The target was the flagellar protein FliJ from Endozoicomonas: MTSVKLLTRWLQMQQLRYDKALSQAMQARNEFQKQQQQLDYLQQVQSDYNCAEGTTMKSVNLAGRKNFQQLVQDMSDKQNVQVKQVEEKWKNLTEKLIAEKKKLKSLEKLLDRQVKKEQRKTNQAEAKALDEWQANRHTEKTD

The starting binder was a nanobody, numbered sequentially along its chain: QVQLQESGGGLVQAGGSLRLSCAASGNIFSDDSMGWYRQAPGKEREFVAAITRYGIAIYADSVKGRFTISRDNAKNTVYLQMNSLKPEDTAVYYCASKYRGYWGQGTQVTVSS

In silico complex, binder last:
């Protein structure tokens, strides 16, 4: 039978693993949010530039405007690839975090069951000892 | 829906004691493990102590023997008794419902040398 002490030690070790996984997942989420914001900015620049070009036509700089549109598109494409890479890292660390959390919760359930089981045994032993003491006291007094 | 509110922080001299409280504004307290975490400026948030719904406590090595976590399920409150405080205990202390993921806003503890 596994002791409460052993399970508590395992719980403490698993707590450390969970906290590390939590820190890693939070860092990856923050990095994803940062990279997504950069992509959103590039897409806003593209939208603003395309809208302005639709209302005005620049004669001598048409080649330069096409080069700028391509530059921003290339930057956006590269940023989108990076966002997907950071998102995948965040997903993987989140899956690990979920797994460590499940292990931690399972250990807590086992520990809580063992503590409750030992308390019931103690309560039953005390009740039995009281009953025996009372029976012996009555018998001894009449004798 | 559920809010956690810490209290009991403050300024204390090294070697002194403080007792933090964390009250929950909902009835999820009895279904979860409760914990205390802390974050010093420029450092990552770190685990301090947790207590299961049946009262089993675990502690970070840095606070074991000095800090005691307890819970009162009837009052939906978890406590952290901090004794023999050191300047390195200076941090914002956060209460958390461990598996439901609720966090308090934090209470500042400052230990002067």

The site lay on the target's helices. It combined an acidic pair, E108 and D112, with hydrophobic surface from L11, L104, L111 and V115, the amides of Q12 and Q15, and the long side chains of K101 and K105. All structures and outcomes described here are unverified predictions from a structural model, and none was measured.

In the starting binder, CDR1 residue S33 hydrogen-bonded to target E108. In CDR2, T52 and Y54 met the acidic pair, I56 rested on target L111 and V115, and I58 and Y59 lay by target Q12. CDR3 residues K98 and Y99 both reached target L104 and E108. Framework residues Y37, E44 and F47 added contacts between target Q15 and Q27.

## Step 1: Y54->N/Y99->W

Predicted affinity improved with Y54->N/Y99->W. In CDR2, Y54 had rested against target D112, whereas N54 hydrogen-bonded to it, a natural pairing of amide and carboxylate. In CDR3, W99 kept the tyrosine's contacts with target K101, L104, K105 and E108, including the hydrogen bond to E108. Its broader ring may have covered the leucine and the lysine stems better, though either swap could explain the gain. This variant became the current lead.

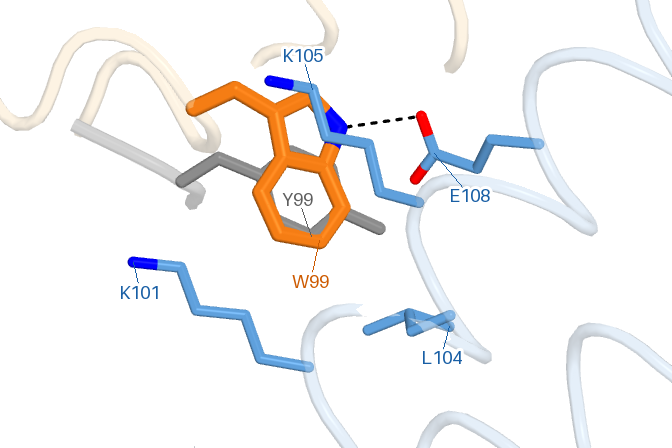
Binder Y99->W, with the old side chain in gray, the new one in orange, and target K101, L104, K105 and E108 in blue. Here and below, any dashes link polar atoms that lie close in one sampled model; the text goes by what most predictions agree on, which may be fewer bonds.

## Step 2: N54->G/I56->N/I58->F

The likely effect of N54->G/I56->N/I58->F, all in CDR2, was predicted to be stronger binding. G54 bonded to target D112 through its backbone. N56 gave up the isoleucine's contact with target T8 but stayed on L111 and V115 and added a hydrogen bond to D112. F58 retained target L11, Q12 and Q15 and also reached E108.

Elsewhere, binder T52 recovered its starting contacts with target E108 and D112. Binder F47 lost contact with target D19, binder K98 left target L104, and W99 lost its hydrogen bond to target E108. Richer bonding around D112 and the larger ring at 58 plausibly outweighed these losses. All three swaps were carried forward.

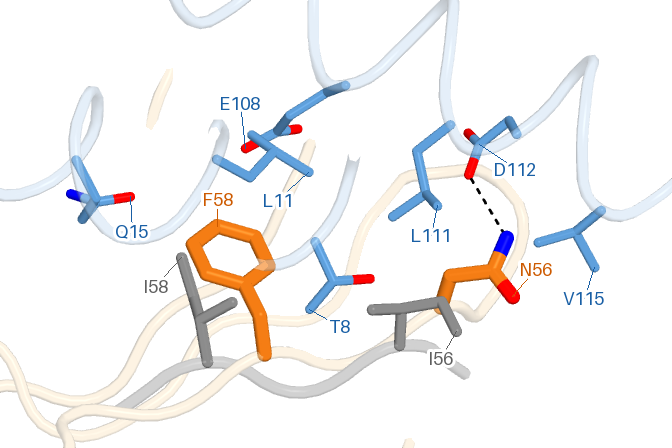
Binder I58->F and I56->N among target L11, Q15, E108, L111, D112 and V115.

## Step 3: G54->N/W99->A

Under G54->N/W99->A, interaction with the target was predicted to be strongly disfavoured, and the binder could not be placed reliably. In the current lead, W99 lay across target K101, L104, K105 and E108, a surface that alanine's methyl group could hardly cover. Since an earlier lead had carried N54, losing the ring was the likelier cause.

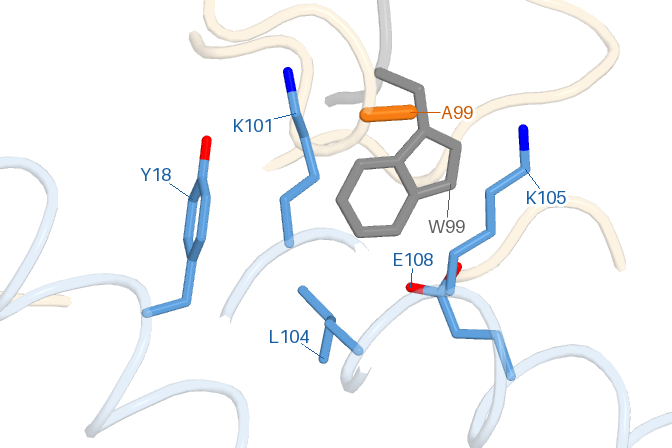
Binder W99->A beside target Y18, K101, L104, K105 and E108.

## Step 4: G54->W/N56->R/Y59->V

With G54->W/N56->R/Y59->V, modelled association deteriorated sharply, leaving no dependable structure. Binder G54 and N56 had both bonded to target D112, and two bulky replacements may have crowded that spot despite arginine's complementary charge. Binder Y59 had bonded to target Q12 through its backbone, which valine could in principle still do.

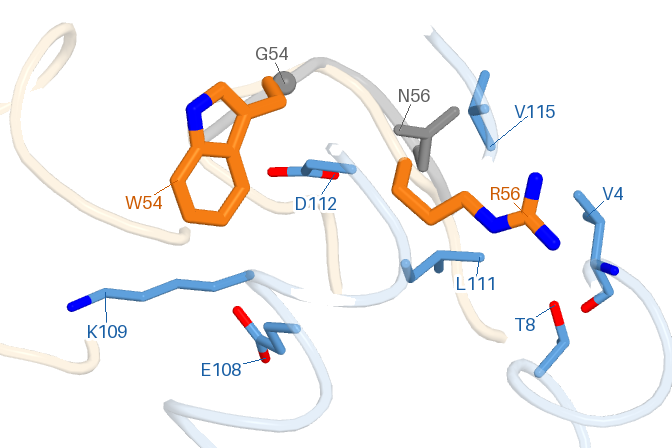
Binder N56->R and G54->W, overlaid on the earlier design's pose, near target T8, E108, L111, D112 and V115.

## Step 5: T52->N/K98->R

The computed binding verdict on T52->N/K98->R was much worse, with no trustworthy pose. Binder T52 had leaned on target E108 and bonded to D112, while binder K98 had joined two helices through a hydrogen bond to target Q15 and a salt bridge to E108. The swaps preserved polarity and charge, so shape or reach probably mattered at one or both positions.

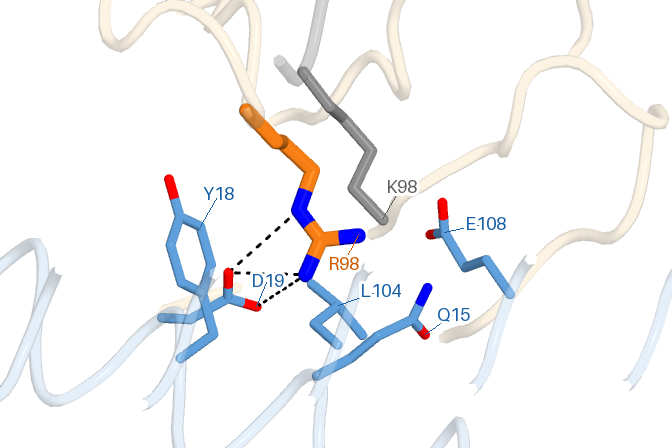
Binder K98->R with target Q15, Y18, D19, L104 and E108.

## Step 6: R53->N/N56->L

Variant R53->N/N56->L roughly matched the current lead in predicted affinity. Binder position 53 only grazed target D112 before and after. L56 kept contact with target L111 but lost V115 and the hydrogen bond to D112, and binder K64 came near the like-charged target R9. The contacts did not explain why this cost so little. Neither swap was kept.

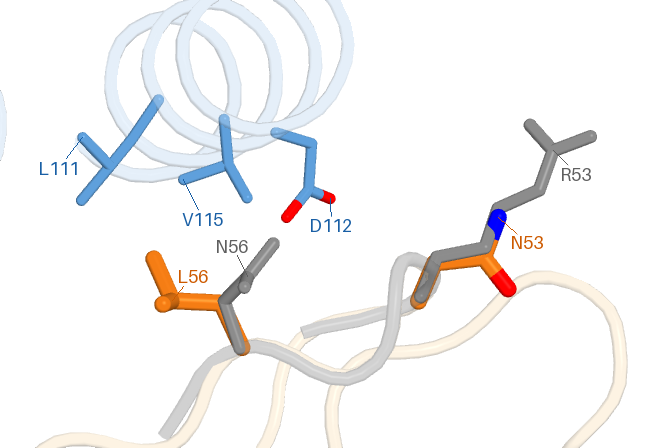
Binder N56->L and R53->N near target L111, D112 and V115.

## Step 7: S33->K/T52->H/W99->Y

Predicted affinity was severely compromised by S33->K/T52->H/W99->Y, and the binding geometry became uncertain. The small hydroxyl side chains of binder S33 and T52 had bonded to target E108 and D112, respectively. Lysine and histidine may have been too large for those places. Tyrosine at 99 had been accommodated in the starting design, making it a weaker suspect.

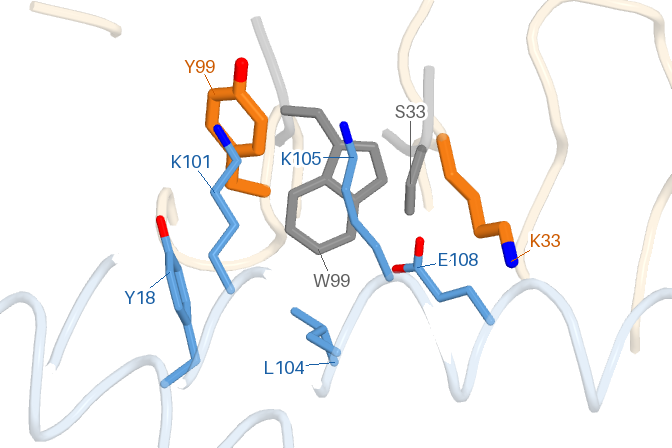
Binder W99->Y and S33->K beside target Y18, K101, L104, K105 and E108.

## Step 8: T52->N/N56->I

The effect of T52->N/N56->I was expected to be far weaker binding, and no convincing complex emerged. Both original residues had hydrogen-bonded to target D112, which an isoleucine side chain cannot do. However, binder position 56 had started as isoleucine and had tolerated leucine in step 6, so suspicion fell mainly on the loss of T52.

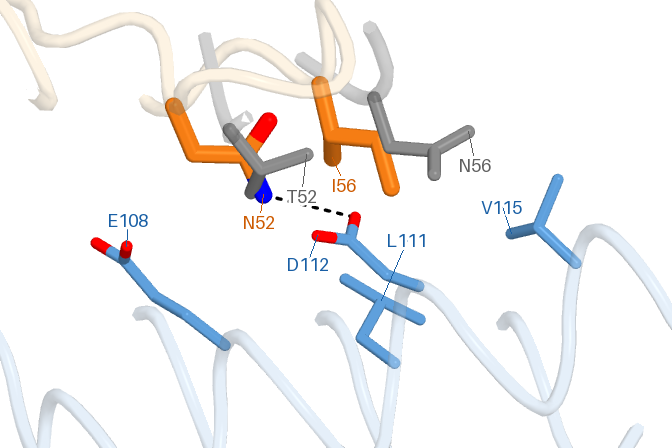
Binder N56->I and T52->N with target E108, L111, D112 and V115.

## Step 9: K98->H/W99->Y

Under K98->H/W99->Y, the modelled interaction was heavily disfavoured, and its contacts could not be assigned. Histidine is shorter than lysine and mostly neutral, so it probably could not sustain the salt bridge to target E108 while reaching Q15. The smaller ring at binder position 99 may have added to the loss.

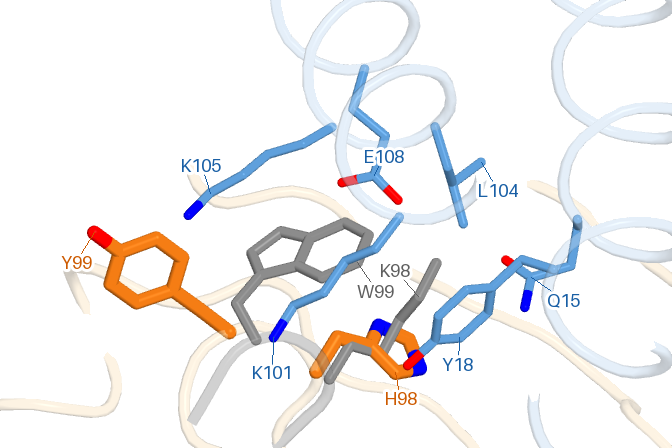
Binder W99->Y and K98->H, overlaid on the earlier design's pose, near target Q15, K101, L104, K105 and E108.

## Step 10: G54->Y/F58->W/K98->G

With G54->Y/F58->W/K98->G, predicted association fell steeply, and the binder had no clear placement. Glycine at 98 removed the side chain linking target Q15 and E108. Tryptophan enlarged the ring that had sat against target L11 and Q15, and tyrosine restored bulk beside target D112. Any of these could have contributed.

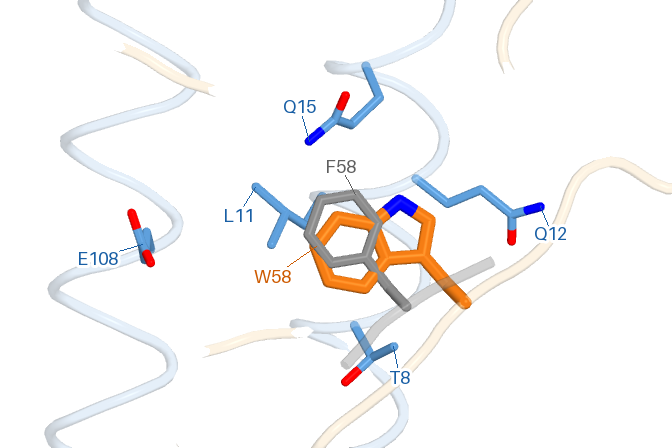
Binder F58->W among target T8, L11, Q12, Q15 and E108.

## Step 11: T52->E/N56->P/K98->T

The verdict on T52->E/N56->P/K98->T was greatly worsened binding in the model, without a reliable structure. Glutamate at 52 put negative charge where the binder had faced target E108 and D112, while threonine at 98 removed a countercharge. Proline at 56 could not donate a hydrogen bond to D112 and may also have distorted CDR2.

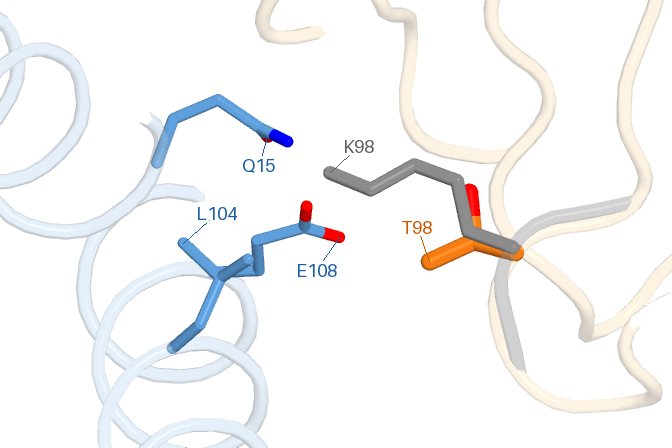
Binder K98->T, overlaid on the earlier design's pose, with target Q15, L104 and E108.

## Step 12: T52->D/F58->W

Variant T52->D/F58->W had much lower predicted affinity than the current lead, and its pose was uncertain. Aspartate is close to threonine in size, but it replaced a hydrogen-bond donor to target D112 with a charge likely to repel it. Tryptophan may also have overfilled the space that binder F58 occupied between target L11, Q15 and E108.

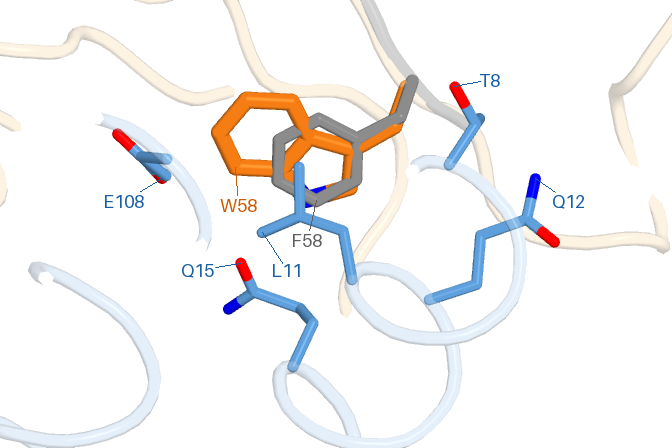
Binder F58->W, overlaid on the earlier design's pose, beside target T8, L11, Q12, Q15 and E108.

## Step 13: R53->D/Y59->T

Computed affinity improved with R53->D/Y59->T. Like the arginine before it, D53 made only marginal contact with target D112, and T59 kept the tyrosine's backbone hydrogen bond to target Q12. These unchanged contacts did not explain the gain. The acid was perhaps tolerated because position 53 sat at the fringe of the interface. Both CDR2 swaps entered the current lead.

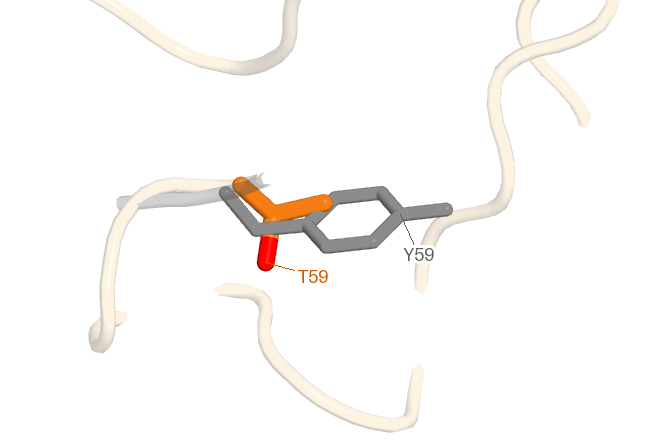
Binder Y59->T, with no target residue near enough to be drawn.

## Step 14: T52->R/F58->V

The effect of T52->R/F58->V was predicted to be much weaker binding, with no credible complex to inspect. Arginine complemented the charge of target E108 and D112 but may not have fitted where threonine had. Valine at 58 probably lacked the reach to span target L11, Q15 and E108 as phenylalanine did.

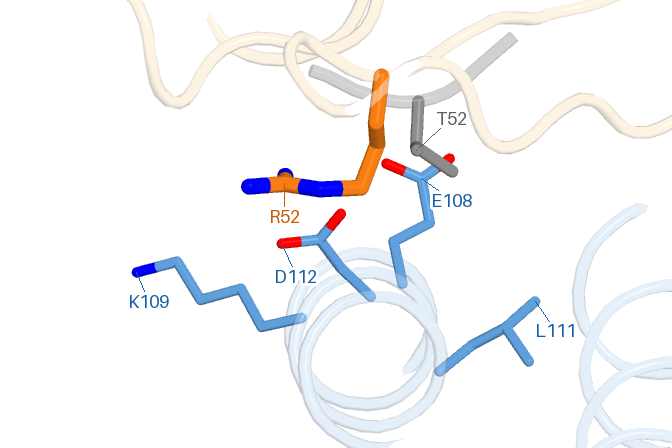
Binder T52->R near target E108, K109, L111 and D112.

## Step 15: S33->G/T52->Y

Under S33->G/T52->Y, interaction was predicted to be far less favourable, and the model could not settle on a pose. Glycine removed the serine hydroxyl at a position that had bonded to target E108. Tyrosine kept a hydroxyl at 52, but at the end of a large ring, probably misplacing it for the bond to target D112.

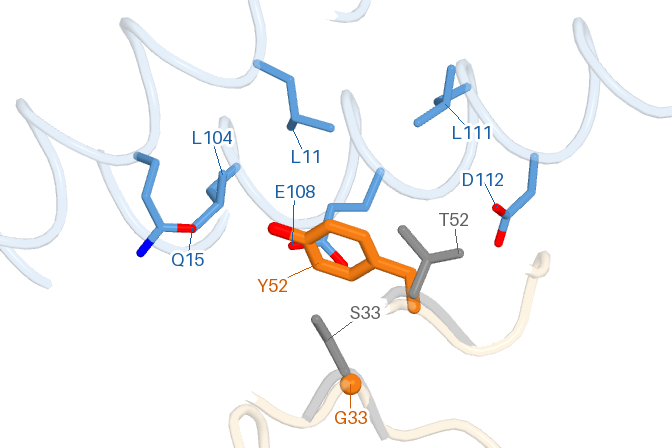
Binder T52->Y and S33->G, overlaid on the earlier design's pose, among target L11, Q15, L104, E108, L111 and D112.

## Step 16: G54->A/N56->K

With G54->A/N56->K, modelled association deteriorated greatly. A54 kept the backbone hydrogen bond to target D112 and also pressed against that residue. K56 touched target L111 but lost V115 and the bond to D112, forming no salt bridge in return. The binder shifted, separating F58 from target E108 and breaking the backbone bond from W99 to target K101. Extra bulk near D112 may therefore have disturbed distant parts of the interface.

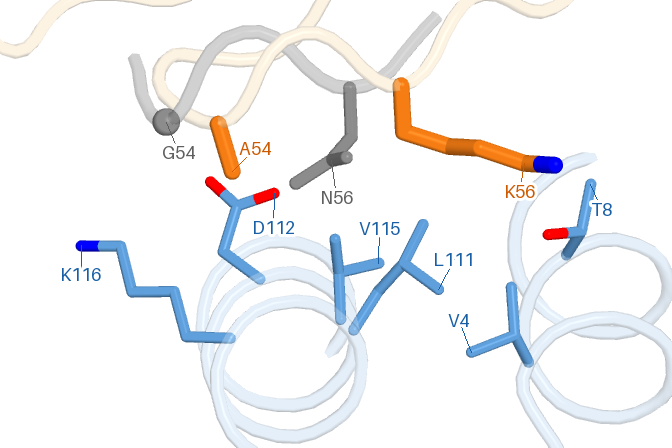
Binder N56->K and G54->A with target T8, L111, D112, V115 and K116.

## Step 17: T52->V/F58->G

The predicted binding verdict on T52->V/F58->G was far worse, and no pose could be trusted. Valine mimics threonine's shape but lacks a hydroxyl to offer target D112. Glycine at 58 also removed the whole ring lying on target L11, Q15 and E108, so the hydroxyl's own value remained unresolved.

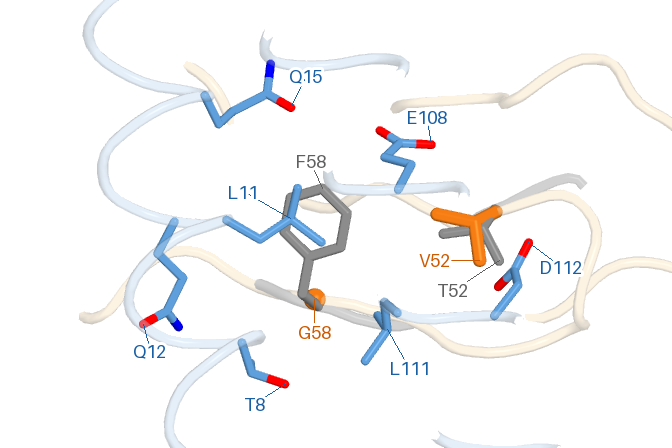
Binder F58->G and T52->V, overlaid on the earlier design's pose, near target L11, Q15, E108 and D112.

## Step 18: K98->S/W99->F

Variant K98->S/W99->F fell far below the current lead in expected affinity and gave no dependable complex. Serine is uncharged and was probably too short to link target Q15 and E108. Phenylalanine kept position 99 aromatic but offered less surface to target K101, L104 and K105.

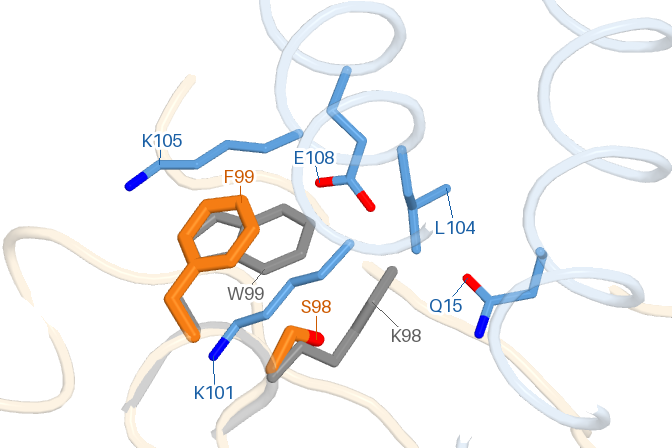
Binder W99->F and K98->S, overlaid on the earlier design's pose, beside target Q15, K101, L104, K105 and E108.

## The final design and the target's preferences

The best design came from step 13 and was predicted to bind far better than the start. It carried R53->D/Y54->G/I56->N/I58->F/Y59->T/Y99->W.

Its sequence was: QVQLQESGGGLVQAGGSLRLSCAASGNIFSDDSMGWYRQAPGKEREFVAAITDGGNAFTADSVKGRFTISRDNAKNTVYLQMNSLKPEDTAVYYCASKWRGYWGQGTQVTVSS

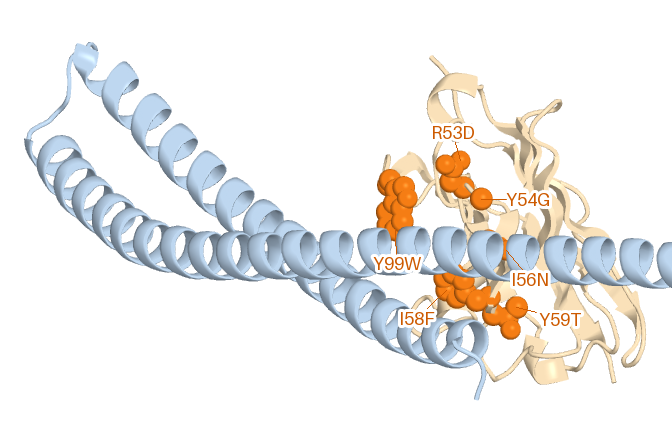
The whole final complex, with the target in pale blue, the binder in pale orange, and side chains that differ from the start as orange spheres.

The predictions favoured compact hydrogen-bond donors around target E108 and D112, supplied by binder S33, T52, N56 and the backbone of G54. They also favoured lysine at binder position 98 to link target Q15 and E108, phenylalanine at 58 against target L11 and Q15, and tryptophan at 99 across target K101, L104 and K105. Framework Y37 and F47 supported the contact with target Q15. There was more latitude at binder position 53, on the fringe, at 59, which bonded through its backbone, and at 56, where leucine was tolerated.

The predictions argued against replacing binder T52 or K98, since every variant that did so fared much worse. They also disfavoured variants that stripped the ring from 58 or 99, enlarged 58 to tryptophan, or put long cationic side chains at 33, 52 or 56, even beside an acidic patch. Because every swap was tested in combination with others, these preferences remain inferences about individual positions.